# Antibody Fv mutations against a DUF1488 family protein

The target was a DUF1488 family protein from Paraburkholderia sacchari: MMRFVADVDGVPLDCAITAEALEDHFGADSALEESLRRAFARGETRIHAACTEAIGQAHGAVVLHSGYFRAEDD

The starting Fv, numbered sequentially along its heavy (H:) and light (L:) chains, was: VH: QVQLVQSGPEVKKPGASVKVSCKASGYTFTNIYISWVRQAPGQGLEWLGWISLDSGETNYAQKFQGRVTMTTDTSTSTASMELRSLRSDDTAVYYCARAFFRDDFFDSDPWLALLAPWGQGTLVTVSS VL: DIQMTQSPVSLSASVGDRVTITCRASQSIDTYLNWYQQKPGRAPKLLIYYASRLLTGGPSRFSGRGSETEFSLTISSLQPEDFATYYCQQTDSYPATFGQGTKLEIK

In silico complex, binder last:
Amino acid sequence: MMRFVADVDGVPLDCAITAEALEDHFGADSALEESLRRAFARGETRIHAACTEAIGQAHGAVVLHSGYFRAEDD
Amino acid sequence: QVQLVQSGPEVKKPGASVKVSCKASGYTFTNIYISWVRQAPGQGLEWLGWISLDSGETNYAQKFQGRVTMTTDTSTSTASMELRSLRSDDTAVYYCARAFFRDDFFDSDPWLALLAPWGQGTLVTVSS
Amino acid sequence: DIQMTQSPVSLSASVGDRVTITCRASQSIDTYLNWYQQKPGRAPKLLIYYASRLLTGGPSRFSGRGSETEFSLTISSLQPEDFATYYCQQTDSYPATFGQGTKLEIK
Repeated sequence: MMRFVADVDGVPLDCAITAEALEDHFGADSALEESLRRAFARGETRIHAACTEAIGQAHGAVVLHSGYFRAEDD
Repeated sequence: QVQLVQSGPEVKKPGASVKVSCKASGYTFTNIYISWVRQAPGQGLEWLGWISLDSGETNYAQKFQGRVTMTTDTSTSTASMELRSLRSDDTAVYYCARAFFRDDFFDSDPWLALLAPWGQGTLVTVSS
Repeated sequence: DIQMTQSPVSLSASVGDRVTITCRASQSIDTYLNWYQQKPGRAPKLLIYYASRLLTGGPSRFSGRGSETEFSLTISSLQPEDFATYYCQQTDSYPATFGQGTKLEIK
């Protein structure tokens, strides 16, 4: 799981995205850190949008699983 | 979203104690750490220590060891910082801030570096 | 304690300028360094963590670089809202220490 901080309307938000989501939707070719970071950078706009949408559902830190992005791809 | 709301300003005399509270709201938290940082007028930032809201575990900066006590009330999601034996150079704005882990993939040390969000600050004035 | 030394202490610049603020640690801190922005009367705001990581969705004109003992914050094209005081903070060792700040003023 890769943790990061998002700026959502000027408010910092503690977030995470799974290695599976980065592999499945953003082109990570392994679970190695460098591969995951390249995939994260490729998907940064979509990942930020996901954090923004998830705020309304949050009871804690936002965790983005692969299933979240499957609906968008369809 | 997390909000940190601090107690109001305090005026104290040298030798007294002050207790500043910091209420976390916005959603229920687990594994939340609160750091305390102060800023003297026109000066930079100084870290005092952290407390875990869940466990009450603390880590104090050595400079404040023996003068500071941090406590929690988990039923109200509130952290408090008490500074004793006040001196005039303790006059500052005292901030609480949520502390994040320092490593994206591993956090084997709860050394709590990412401070966001911050409370609004509490001015503590120590004057004789 | 690890001393964090910022340079310059103050800086005057114009909208559109490229500016760089540096931060030096008294010992190696790997990449455990944050940058904060503070406007008068407000709490500091996290800009960059782990030396080079801009908050996701944050303004792309900010970038951080460095490791070990030498770090920098660069603003590629200053905007009016960027005039503030900037602090670095090391997060490698207790106590967490801050640089003394760099005040960025409009020219």

All structures and binding effects described here were computed, and none was measured.

## Charged residues near target R37

The first candidate carried H:D104Q, in CDR-H3, where the aspartate formed a salt bridge with target R37. It ranked worse than the starting design. No reliable pose emerged, so the cause is an inference: glutamine can hydrogen bond, but lacks the negative charge that complemented the arginine.

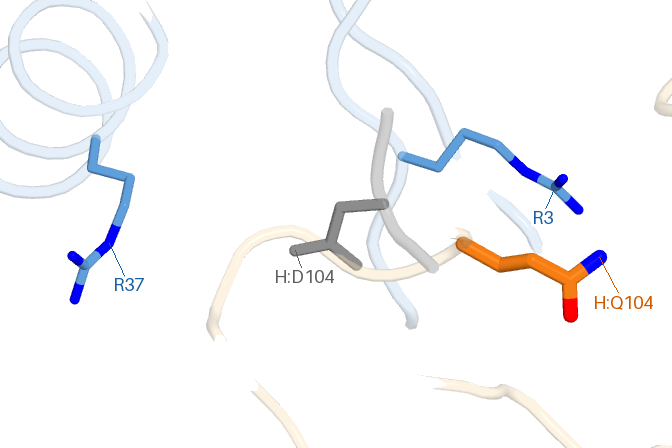
H:D104Q with target R3 and R37, showing the old side chain in gray, the new one in orange and target residues in blue. Each close-up shows one of several predicted models, with close polar atoms joined by dashes; the text follows the consensus of the predictions, so the two can differ.

L:R53F replaced a CDR-L2 arginine that sat close to the like charge of target R37. The mutation was predicted to be damaging. Its binding geometry was uncertain, and the contacts did not explain why removing an apparent repulsion failed to help. The starting Fv remained the working design.

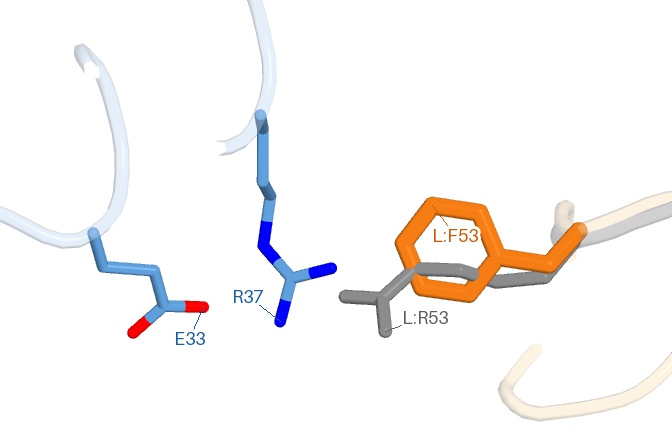
L:R53F laid onto the earlier design's pose, with target E33 and R37.

## CDR-L2 between target strand and helix

L:T56I changed a threonine that lay against target F4, A6, F40 and H48 and made backbone hydrogen bonds with target V5 and D7. This candidate ranked worse, and could not be placed on the target with confidence. Isoleucine is more hydrophobic than threonine but also branches at the beta carbon, so its extra bulk may have been the wrong shape for the site.

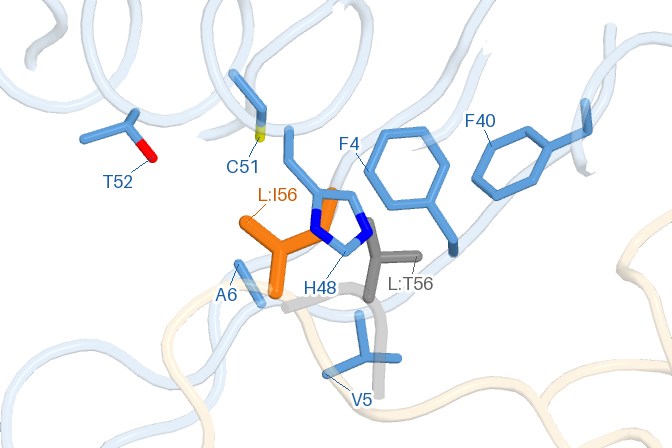
L:T56I with target F4, V5, A6, F40, H48, C51 and T52.

L:T56L put leucine in place of that same threonine. It ranked better and became the working design. Leucine kept the threonine's contacts and backbone bonds while also reaching helix residues E44 and I47 of the target. Elsewhere, H:F29 met target D14 and A61, H:R98 approached the like-charged target R3, and L:Y49 lost touch with target F4. Branching one carbon farther out probably let leucine fill the space between strand and helix without disturbing the backbone pairing.

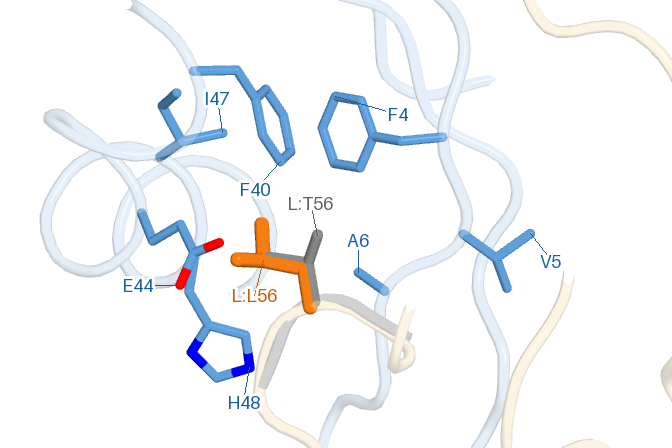
L:T56L with target F4, V5, A6, F40, E44, I47 and H48.

Next, L:L56E introduced a charge where leucine bridged that strand and helix. The result ranked below the working design. The pose shifted, leaving the glutamate against target G10 and V11 with a backbone bond to G10, and the heavy-chain contacts rearranged. A carboxylate was probably unwelcome among the target's nonpolar side chains and beside its E44.

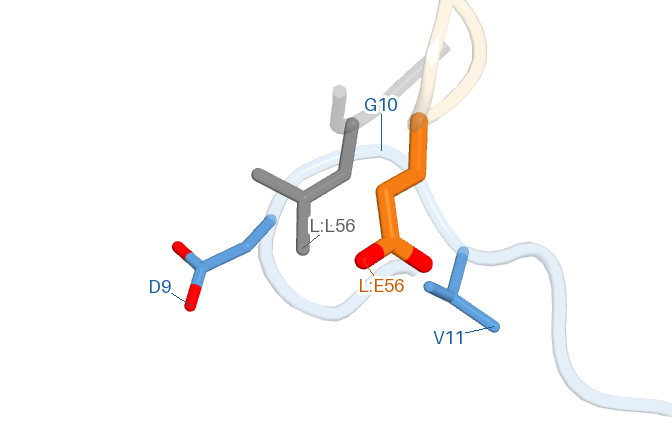
L:L56E with target D9, G10 and V11, the old binder laid onto the new pose.

## CDR-H3 and CDR-L2 along the target strands

H:F100G removed a CDR-H3 ring that rested on target V5 and D14. This was predicted to be advantageous, and the mutation joined L:T56L in the working design. Glycine only grazed target D14, while L:Y49 regained its contact with target F4. The ring may have crowded its neighbors, or glycine may have let the loop settle more comfortably; the contacts alone did not decide between these explanations.

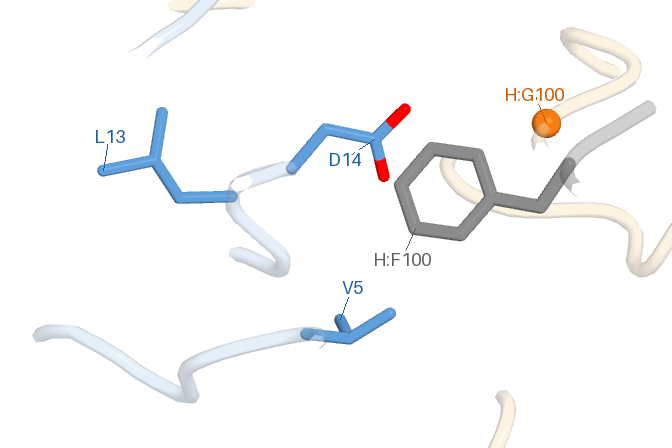
H:F100G with target V5, L13 and D14.

On this new background, L:L56T restored the original threonine where leucine touched target F4, A6, F40, E44, I47 and H48. The candidate ranked far worse and had no dependable pose. Leucine's longer nonpolar reach apparently still mattered with H:G100 present.

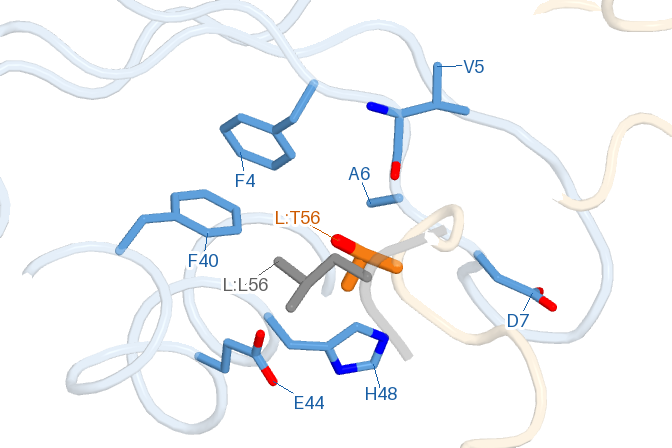
L:L56T laid onto the earlier design's pose, with target F4, V5, A6, D7, F40, E44 and H48.

L:L55I altered the neighboring leucine, which by then contacted target V5 and D7. It ranked better and was carried forward as well. Isoleucine held both contacts and added target P12. In addition, H:F105 reached target M1, H:P117 met target L13, and L:K45 hydrogen bonded to the backbone of target G10. Beta branching suits an extended backbone and may have seated the loop more snugly here.

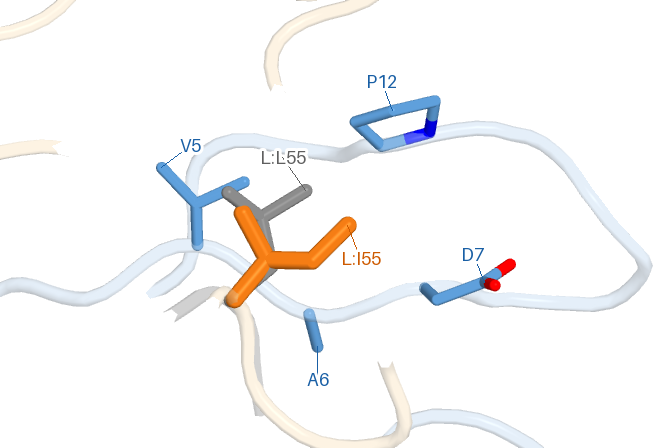
L:L55I with target V5, A6, D7 and P12.

## Aromatic positions and L:56

H:F106L shrank a CDR-H3 side chain that only brushed target E33. The change was predicted to be tolerated, with about the same ranking, and was not kept. Leucine made no lasting target contact, suggesting that the ring had contributed little to the interface.

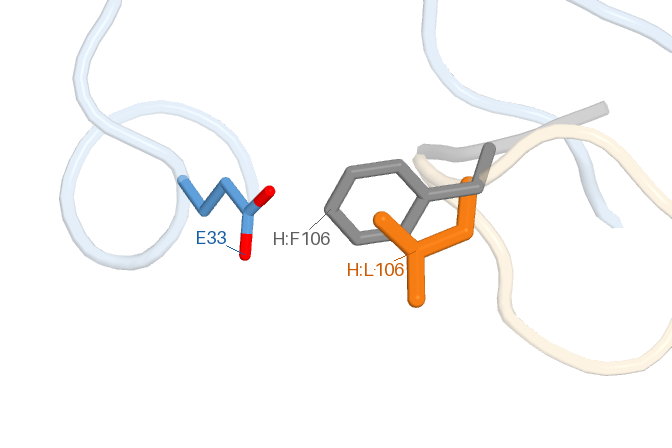
H:F106L with target E33.

L:L56Q swapped in a neutral polar side chain for the leucine, now nestled against target F4, A6, E44, I47 and H48. The prediction was that this was severely damaging. No trustworthy pose was found. Glutamine has enough length, but its amide was probably a poor substitute for leucine's hydrocarbon tip.

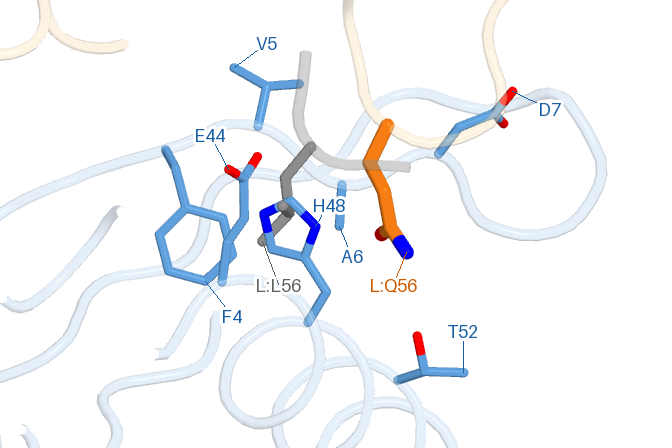
L:L56Q with target F4, V5, A6, D7, E44, H48 and T52.

H:F101E replaced a CDR-H3 phenylalanine spread across target R3, F4, V5 and D14. It ranked far worse. Glutamate did form a salt bridge with target R3, but the ring's broad packing disappeared. L:K45 exchanged its contacts with target G10 and P12 for a salt bridge to D7, and H:P117 left target L13. The new charge pairs apparently could not compensate for the lost packing.

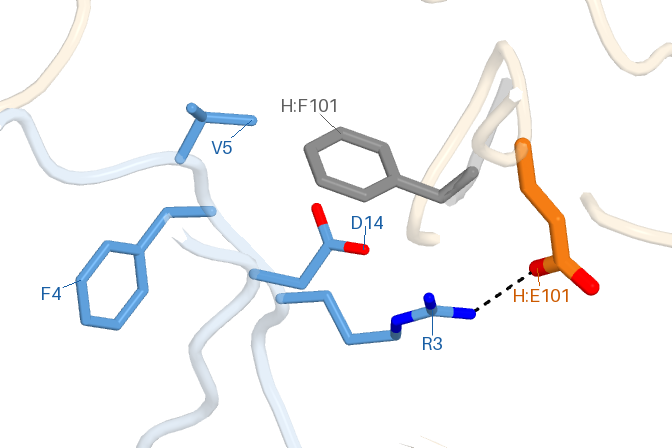
H:F101E with target R3, F4, V5 and D14.

L:L56T was then tried with L:I55 beside it, again removing the leucine that linked target F4 and A6 to the helix. Once more the ranking was far worse. Threonine made only a glancing contact with target D7, the backbone pairing was gone, and H:F105 lost target M1. This suggested that the leucine side chain helped hold the loop's backbone against the target strand.

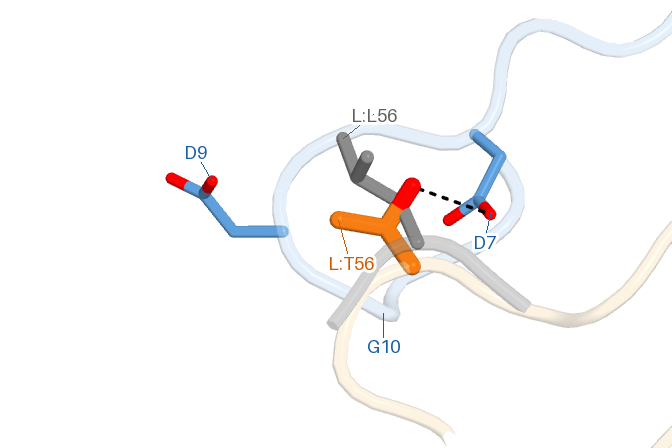
L:L56T with target D7, D9 and G10, the old binder laid onto the new pose.

L:Y49N changed a framework tyrosine that lay on target F4 and V5 and hydrogen bonded to the V5 backbone. A strongly damaging effect was predicted. Asparagine kept no steady hold on the target, and H:F101 also lost target F4, V5 and D14, although L:K45 gained a salt bridge with target D7. The shorter side chain probably could neither reach the strand nor support the packing around it.

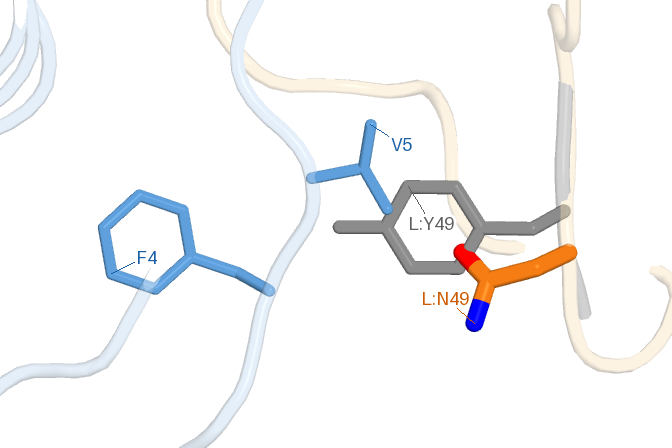
L:Y49N with target F4 and V5.

## Heavy-chain positions near target H59 and D14

H:G26Q added a side chain in CDR-H1, where glycine had no persistent target contact. The ranking was essentially unchanged, so the working design stayed as it was. Glutamine touched H59 in a target loop, but this peripheral contact seemed to add little.

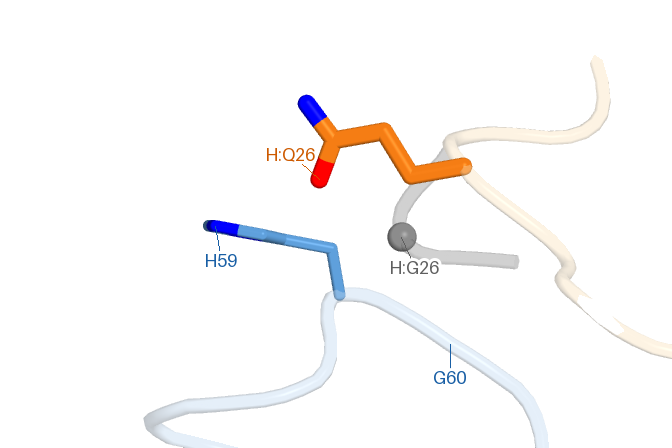
H:G26Q with target H59 and G60.

H:L114D made an acidic residue of a CDR-H3 leucine that contacted target V5. This candidate ranked worse. Aspartate gave up that contact and sat near the like charge of target D14, while H:R98 moved away from target R3. Lost hydrophobic packing and new repulsion probably both contributed.

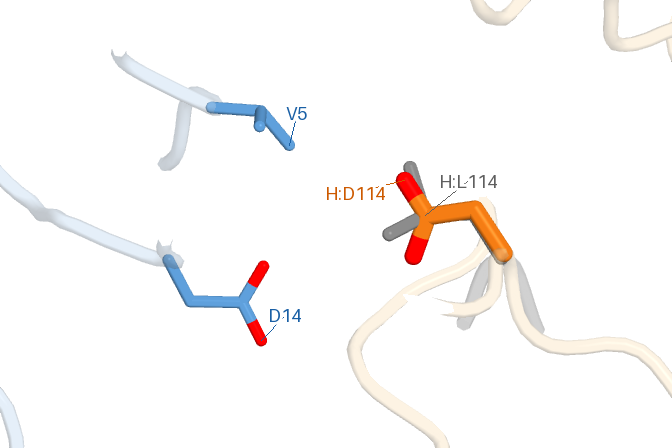
H:L114D with target V5 and D14.

## The whole interface

The best design combined H:F100G with L:L55I/L:T56L. It ranked far better than the start, and its interface was predicted with moderate confidence.

Its sequence was: VH: QVQLVQSGPEVKKPGASVKVSCKASGYTFTNIYISWVRQAPGQGLEWLGWISLDSGETNYAQKFQGRVTMTTDTSTSTASMELRSLRSDDTAVYYCARAGFRDDFFDSDPWLALLAPWGQGTLVTVSS VL: DIQMTQSPVSLSASVGDRVTITCRASQSIDTYLNWYQQKPGRAPKLLIYYASRLILGGPSRFSGRGSETEFSLTISSLQPEDFATYYCQQTDSYPATFGQGTKLEIK

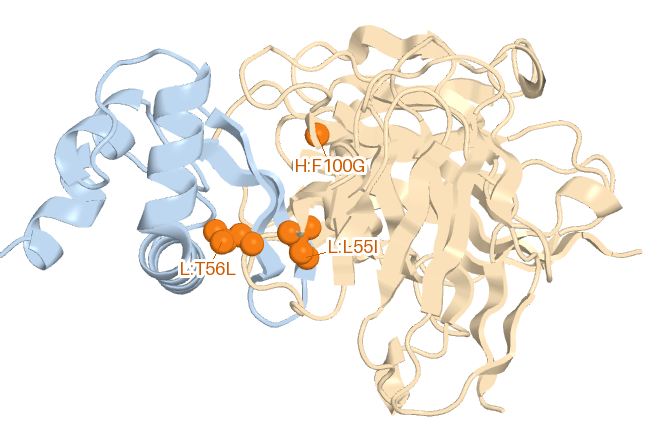
The whole final complex, with the target in pale blue, the binder in pale orange and side chains that differ from the start as orange spheres.

## What this target wants from a binder

The predictions favored backbone pairing along the target strand from R3 to D7, surrounded by well-fitted nonpolar side chains. L:56 paired with target V5 and D7 while reaching toward the helix at E44, I47 and H48. Leucine was preferred there over threonine, isoleucine, glutamate and glutamine. Next door, L:55 favored isoleucine over leucine against target V5, D7 and P12.

The aromatic rings of L:Y49 and H:F101, together with the aliphatic H:L114, covered the region around target V5, and each polar replacement tried ranked worse. H:100 did better as glycine, whose backbone hydrogen bonded to target R3 in the final model. H:104 favored an acid opposite target R37. H:F105 contacted target M1, M2, E33, L36 and R37, though it was never varied, while H:26 and H:106 were indifferent to the changes tried.

The predictions argued against trading broad packing for a salt bridge, placing an acid beside target D14, or restoring bulk at H:100. They also cautioned against assuming that a nearby like charge must go, since L:R53 outranked phenylalanine despite sitting close to target R37.